# A nanobody at the strands and loops of an AA1-like domain

The surface this nanobody covers is a stretch of β-strands and their adjoining loops on an AA1-like domain-containing protein from Pleosporineae. The strands present valines alongside polar side chains, including a serine, glutamines and an aspartate. The loops add asparagines and a glycine-proline-isoleucine segment, so a binder meets both greasy patches and hydrogen-bonding groups.

The target sequence: MKFLAAATLFGFAAAAVETVTISNFGYVGVNGYPQISFQLSVDGVSCAADHFTADSLGNKCDNPEWTFDIFEAQGRKIRLHHTVDGVTHTGDFLIRLNGPIPTVLDQIGTSTADLDKITS

The starting nanobody: EVQLVESGGGLVQPGGSLRLSCAASGFTISDAFMHWVRQAPGKGLEWIGRIRRDGSTNYAPSLKSLVTISRDNSKNTLYLQMNSLRAEDTATYYCVRNYHDDDGSYEVHWGQGTTVTVSS

The two are predicted to dock like this:
Amino acid sequence: MKFLAAATLFGFAAAAVETVTISNFGYVGVNGYPQISFQLSVDGVSCAADHFTADSLGNKCDNPEWTFDIFEAQGRKIRLHHTVDGVTHTGDFLIRLNGPIPTVLDQIGTSTADLDKITS
Amino acid sequence: EVQLVESGGGLVQPGGSLRLSCAASGFTISDAFMHWVRQAPGKGLEWIGRIRRDGSTNYAPSLKSLVTISRDNSKNTLYLQMNSLRAEDTATYYCVRNYHDDDGSYEVHWGQGTTVTVSS
Repeated sequence: MKFLAAATLFGFAAAAVETVTISNFGYVGVNGYPQISFQLSVDGVSCAADHFTADSLGNKCDNPEWTFDIFEAQGRKIRLHHTVDGVTHTGDFLIRLNGPIPTVLDQIGTSTADLDKITS
Repeated sequence: EVQLVESGGGLVQPGGSLRLSCAASGFTISDAFMHWVRQAPGKGLEWIGRIRRDGSTNYAPSLKSLVTISRDNSKNTLYLQMNSLRAEDTATYYCVRNYHDDDGSYEVHWGQGTTVTVSS
């Protein structure tokens, strides 16, 4: 879905909005710094970050079309960016977490959102 | 009924190796996040590592070079391989199931534990 919503300049959106699911999200804090990793429902893309603080922007996934921002502790709020041919679509994801101890958390369920905003 | 039964504990000499098993029943082991957690006498819980539903693993940084988590889905069994054992590895080792479904419900189940004693 490389040409999802380029139509806002001309007032008519014909393209389907890309829907993405974040799954297998994990948080680890046992070594004194945060680490997260997760997978996208698209193209087997995996994403990770560590040593992040508040407003960690522009984190790269293993596919260069995909980046993400972290806005909350433990990675509980993720803004995902997909850039194709210079057009970036974004969406926000809330991640529910629990685990056997407070510093090690697994994702509850999955998180699905539409990349329905265009940024440039 | 979910049950987790750890086995393979016992007395081992420093520098030795040991493999612990966790036989799971009442669920398919690959449908949950599975963890190993230990508790040394008089100490708090220490997380060792996890294996995710897709089989990927991660570990406590201090133990990363010494332990390996694996599973055998045909036997519905989780394993913990421990190498280069030290007196500080003396603990009760617990298998922990962290399961969630799509509606946000989750379940955490602990085994009864198996005791490892590293002779000093």

Residues are numbered sequentially along each chain, not by an antibody scheme. Every structure and binding effect here comes from computation, not measurement. Each trial makes one change to the best design so far and is compared with that design.

## Around the target's Asp106

The first trial is N98D, in CDR3. The binder's Asn98 hydrogen-bonds to the target's Asp106 and to the backbone of the target's own Asn98. Following this change, the complex is predicted to be less stable. No reliable pose emerges, but a likely reason is that aspartate gives up the amide's hydrogen-bond donor and puts a negative charge beside another one.

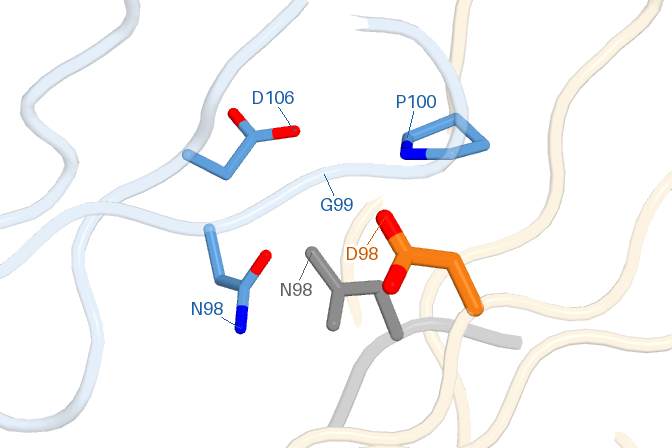
N98D, with the old side chain in gray, the new one in orange, and target residues Asn98, Gly99, Pro100 and Asp106 in blue. Dashes in these pictures mark polar contacts in a single prediction; the discussion ignores those that don't recur across predictions.

In CDR1, F33T replaces a phenylalanine that rests against the target's Asp106. One would expect this variant to bind more weakly than the starting design. Its placement on the target is uncertain, though a short, branched threonine probably cannot cover the surface that the ring does.

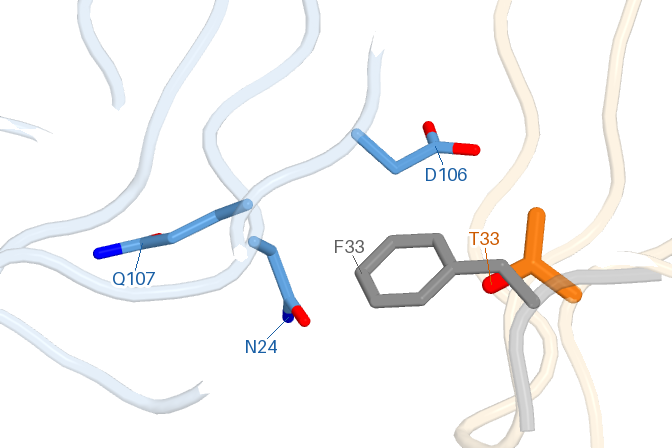
F33T, shown with target residues Asn24, Asp106 and Gln107.

N98H returns to the binder asparagine that links the target's Asp106 and Asn98, this time with an imidazole ring. Predicted binding deteriorates sharply. There is no dependable structure to inspect. Histidine can donate a hydrogen bond, so the trouble may lie in its greater bulk and different geometry.

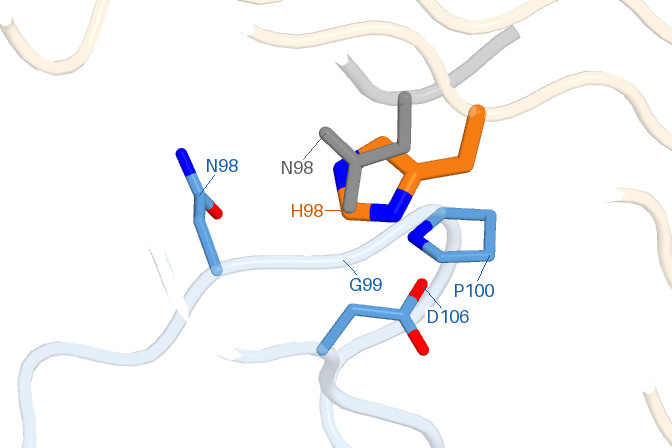
N98H beside the target's Asn98, Gly99, Pro100 and Asp106.

F33L swaps the binder's ring over the target's Asp106 for an aliphatic side chain. In this binder, the change greatly reduces predicted binding and leaves the pose unresolved. Taken with the threonine result, this suggests that the site suits a flat aromatic ring and that hydrophobicity alone is not enough.

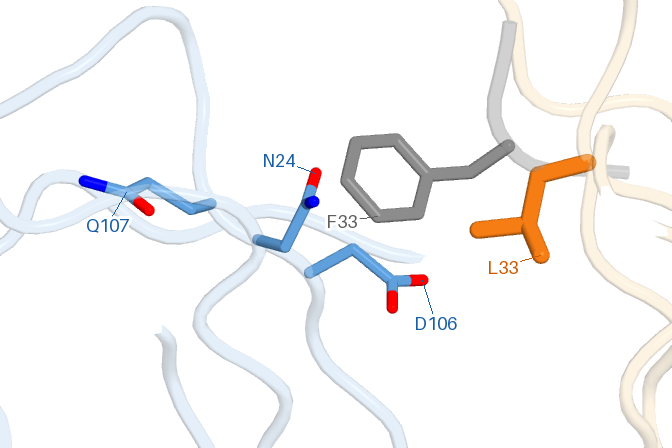
F33L beside the target's Asn24, Asp106 and Gln107.

## Where CDR2 meets the strands

D54L removes a charge from CDR2, where the binder's Asp54 only grazes the target's Asn24 and Gln39. The modelled complex is less stable after the change. Leucine brushes the same residues just as lightly, so the contacts do not explain the loss. A greasy side chain may simply be a poor neighbor for these polar amides.

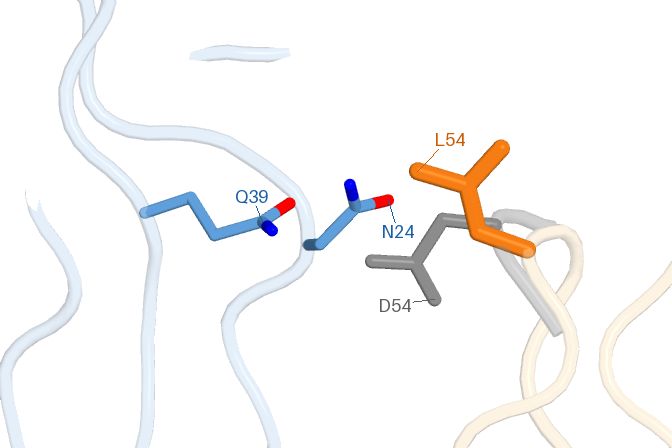
D54L, shown with target residues Asn24 and Gln39.

R52Q alters the binder's Arg52, which hydrogen-bonds to the target's Ser37. The variant is expected to hold the target more weakly than the best design so far. Glutamine makes only glancing contact with the target's Asn24 and Ser37, and the hydrogen bond is gone, probably because the shorter side chain lacks arginine's reach.

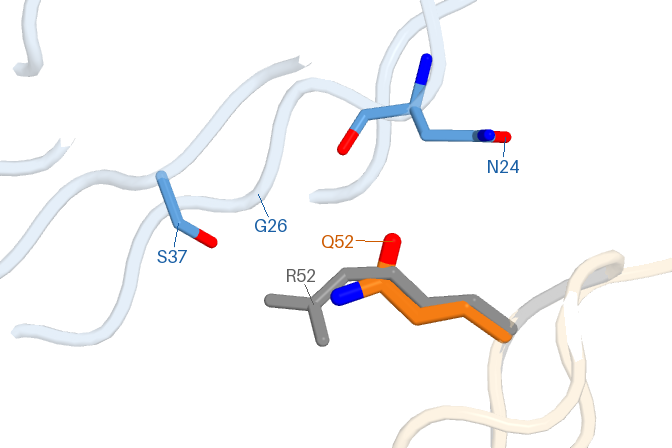
R52Q with the target's Asn24, Gly26 and Ser37.

N58L puts a hydrophobic residue in place of the binder's Asn58, which lies at the fringe of the target's Val28. Computed binding falls steeply. The variant cannot be placed with confidence, and the original faint contact offers little explanation. A nearby valine, it seems, is not reason enough to give up a polar side chain. The starting sequence remains the best design so far.

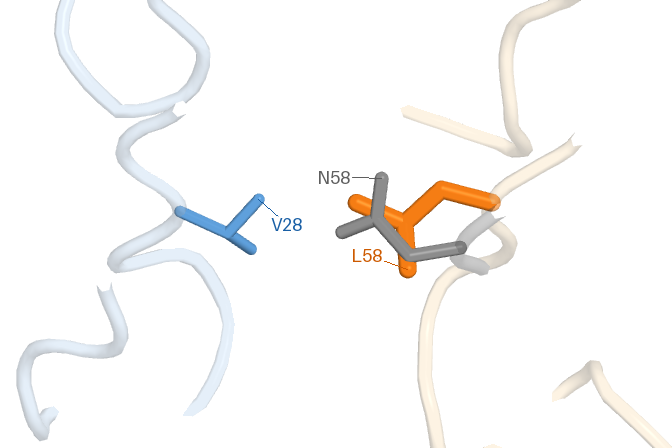
N58L next to the target's Val28.

## From the target's Asn98 to Gln107

Y106Q exchanges a CDR3 ring for a flexible amide. The binder's Tyr106 lies against the target's Asn98. With glutamine there, the complex is predicted to be more stable, and the change is carried forward.

Gln106 keeps that packing and adds hydrogen bonds to the target's Asn98 and to the backbone of its Gly99. Elsewhere, the binder's Pro61 settles against the target's Gln35. The gain plausibly comes from pairing with polar loop groups that the tyrosine does not bond to.

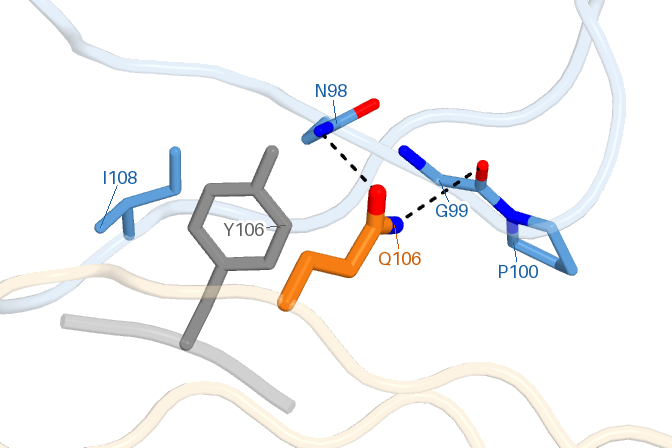
Y106Q among target residues Asn98, Gly99, Pro100 and Ile108.

F33Y adds a hydroxyl to the binder ring that covers the target's Asp106. One would expect this variant to bind more tightly than the best design so far, and it is kept alongside Y106Q.

The new tyrosine still lies on that aspartate and now hydrogen-bonds to the backbone of the target's Gln107. The binder's Trp47 also gains packing against the target's Ile101, while its Pro61 loses the contact with the target's Gln35. Tyrosine probably helps because it preserves the ring that threonine and leucine lack while adding a polar anchor.

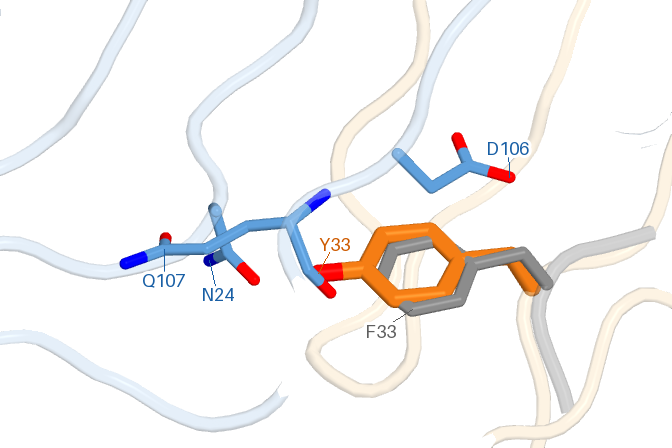
F33Y with the target's Asn24, Asp106 and Gln107.

## The polar rim and the proline loop

S56A takes the hydroxyl off the binder's Ser56, which only skims the target's Asn24 and Gln39. Relative to the best design so far, predicted binding deteriorates greatly. Alanine makes no lasting contact with the target, but losing so light a touch does not account for so large an effect.

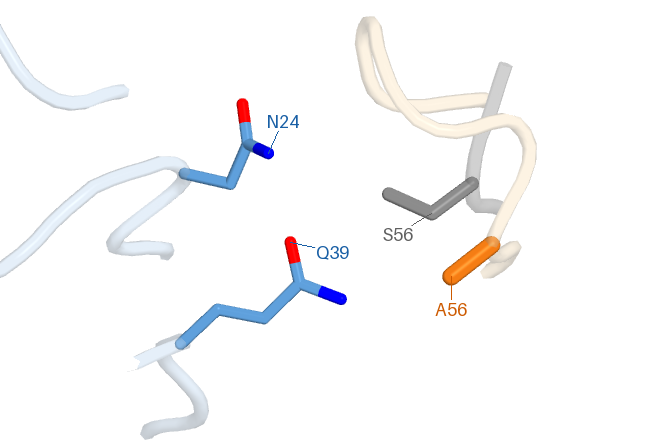
S56A near target residues Asn24 and Gln39.

V96Y enlarges a CDR3 valine that, in the current design, just reaches the target's Pro100. This change reduces modelled binding. The tyrosine does press against the target's Gly99 and Pro100, and the binder's Trp110 gains contact with that proline. However, the binder's Asn98 loses its packing on both loop residues, which suggests that the big ring wins its place at the expense of a more useful neighbor.

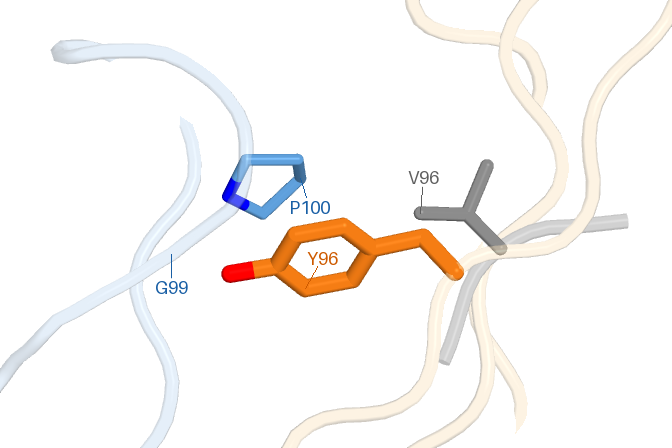
V96Y beside the target's Gly99 and Pro100.

N98S shortens the binder's Asn98. At this stage it sits against the target's Gly99 and Pro100 and hydrogen-bonds to the target's Asp106 and Asn98 backbone. The resulting complex is predicted to be far less stable, with no trustworthy pose. Serine is probably too short to span those partners. Together with aspartate and histidine, it points to a site that needs both the size and the bonding pattern of asparagine.

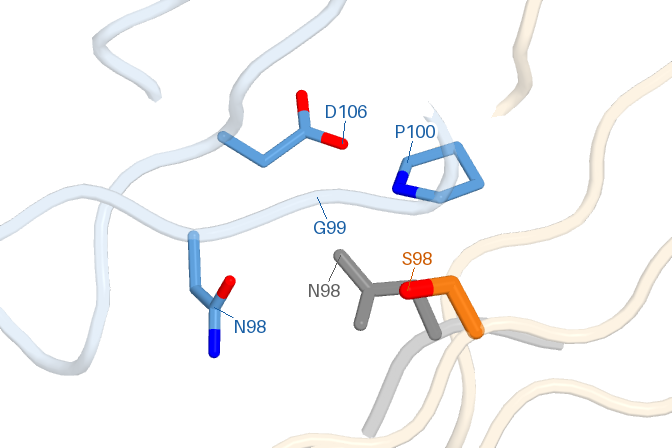
N98S with target residues Asn98, Gly99, Pro100 and Asp106.

## Beside the target's Ile108

H100Y changes a CDR3 histidine that currently leans on the target's Asn98 and Ile108. The variant is expected to bind more tightly, so H100Y joins Y106Q and F33Y.

Tyr100 keeps only the Ile108 contact, but other parts of the interface shift. The binder gains hydrogen bonds from Asn58 to the target's Ser37, from its Trp47 backbone to the target's Asn31, and from its Tyr59 backbone to the target's Gln35. Meanwhile, the binder's His35 loses packing on the target's Pro100, as does its Trp47 on the target's Val30 and Ile101. The larger ring may suit isoleucine well, or the benefit may come from the nanobody settling differently along the strands.

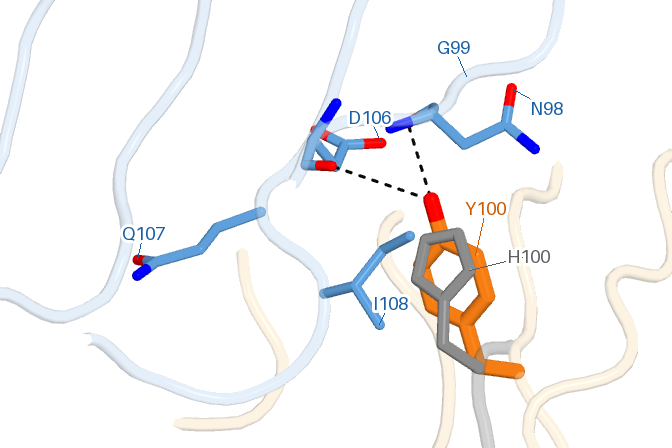
H100Y with the target's Asn98, Gly99, Asp106, Gln107 and Ile108.

## Around the target's Asn24

R52Q is now tried in this new background. Here the binder's Arg52 lies against the target's Asn24 and hydrogen-bonds to that residue's backbone as well as to the target's Ser37. Computed binding deteriorates severely.

Glutamine retains the Asn24 contacts but again misses Ser37. The binder's backbone bonds to the target's Asn31 and Gln35 disappear too, along with the packing of its Pro61 on the target's Tyr33. Renewed contacts from the binder's His35 and Trp47 to the target's Pro100 and Ile101, respectively, do not compensate. Both trials at this position suggest that reaching Ser37 matters.

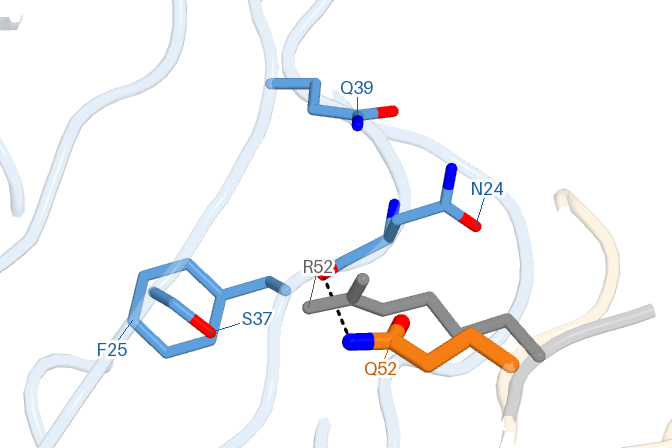
R52Q beside target residues Asn24, Phe25, Ser37 and Gln39.

S56Q places a longer polar side chain where the binder's Ser56 lightly brushes the target's Asn24 and Gln39. It strongly reduces predicted binding, and no convincing pose is found. Since alanine also fares badly, this spot may need a residue that is both small and polar, perhaps to support the shape of CDR2. The contacts cannot confirm that.

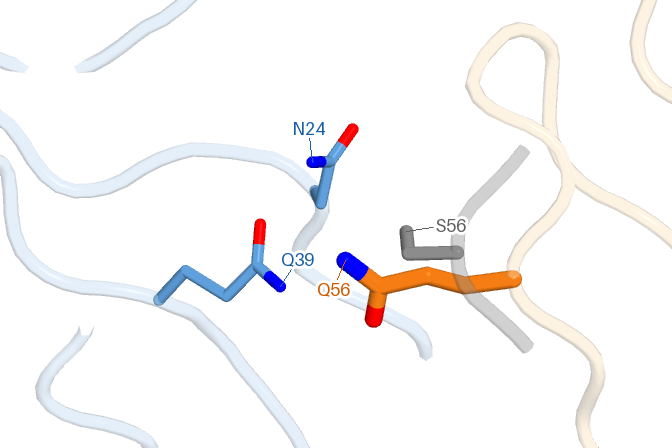
S56Q with the target's Asn24 and Gln39.

D54G removes the side chain of the binder's Asp54, which in this design hydrogen-bonds to the target's Asn24. Following the change, the modelled complex is much less stable.

Glycine has no persistent contact with the target, and the binder's Tyr59 loses its backbone bond to the target's Gln35. The binder's Trp47 and Trp110 pick up packing on the target's Val30 and Ile101, respectively, without making up the difference. As with leucine, the likely cost is the loss of a polar partner for this rim, and glycine may also loosen the loop.

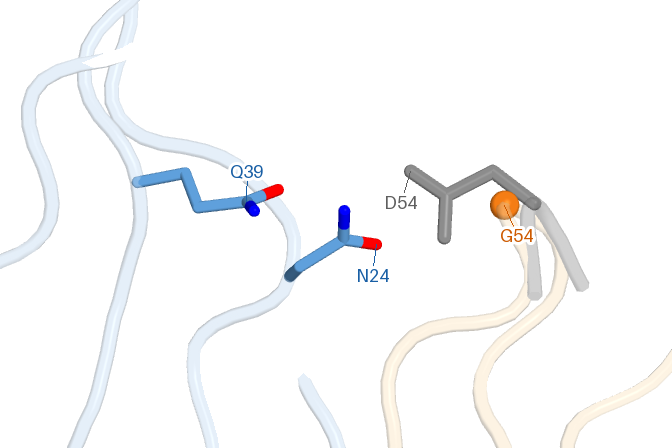
D54G near the target's Asn24 and Gln39.

## The whole interface

The best design overall carries F33Y, H100Y and Y106Q. It is predicted to bind far better than the starting nanobody, and its interface is modelled with confidence.

Its sequence: EVQLVESGGGLVQPGGSLRLSCAASGFTISDAYMHWVRQAPGKGLEWIGRIRRDGSTNYAPSLKSLVTISRDNSKNTLYLQMNSLRAEDTATYYCVRNYYDDDGSQEVHWGQGTTVTVSS

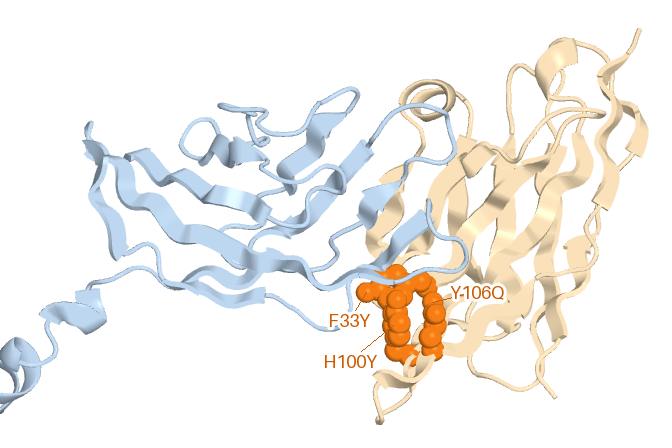
The final complex, with the target in pale blue, the binder in pale orange, and the side chains that differ from the start as orange spheres.

The predictions favor a binder that surrounds the target's Asp106. The binder's Arg50 supplies a salt bridge, its His35 and Asn98 supply hydrogen bonds, and its Tyr33 lays a ring over the aspartate while bonding to the target's Gln107 backbone. In CDR3, they favor glutamine at 106 to pair with the target's Asn98 and Gly99, tyrosine at 100 against the target's Ile108, and a compact valine at 96 beside the target's Pro100.

Further hydrophobic contact comes from the binder's Trp47 on the target's Val28 and Val104, and from its Val108 on the target's Pro100. Like His35 and Arg50, these binder residues are never varied, so their roles rest on the modelled structure alone. In CDR2, the predictions favor polar side chains: a long arginine at 52 and an asparagine at 58 for the target's Ser37, an aspartate at 54 for the target's Asn24, and a small serine at 56.

The binder changes they disfavor are losing the ring at 33, putting an acidic, bulkier or shorter residue at 98, crowding 96 with a large ring, and shortening 52. They also argue against treating lightly engaged CDR2 residues as free to change, since every replacement tried at 54, 56 and 58 weakens predicted binding.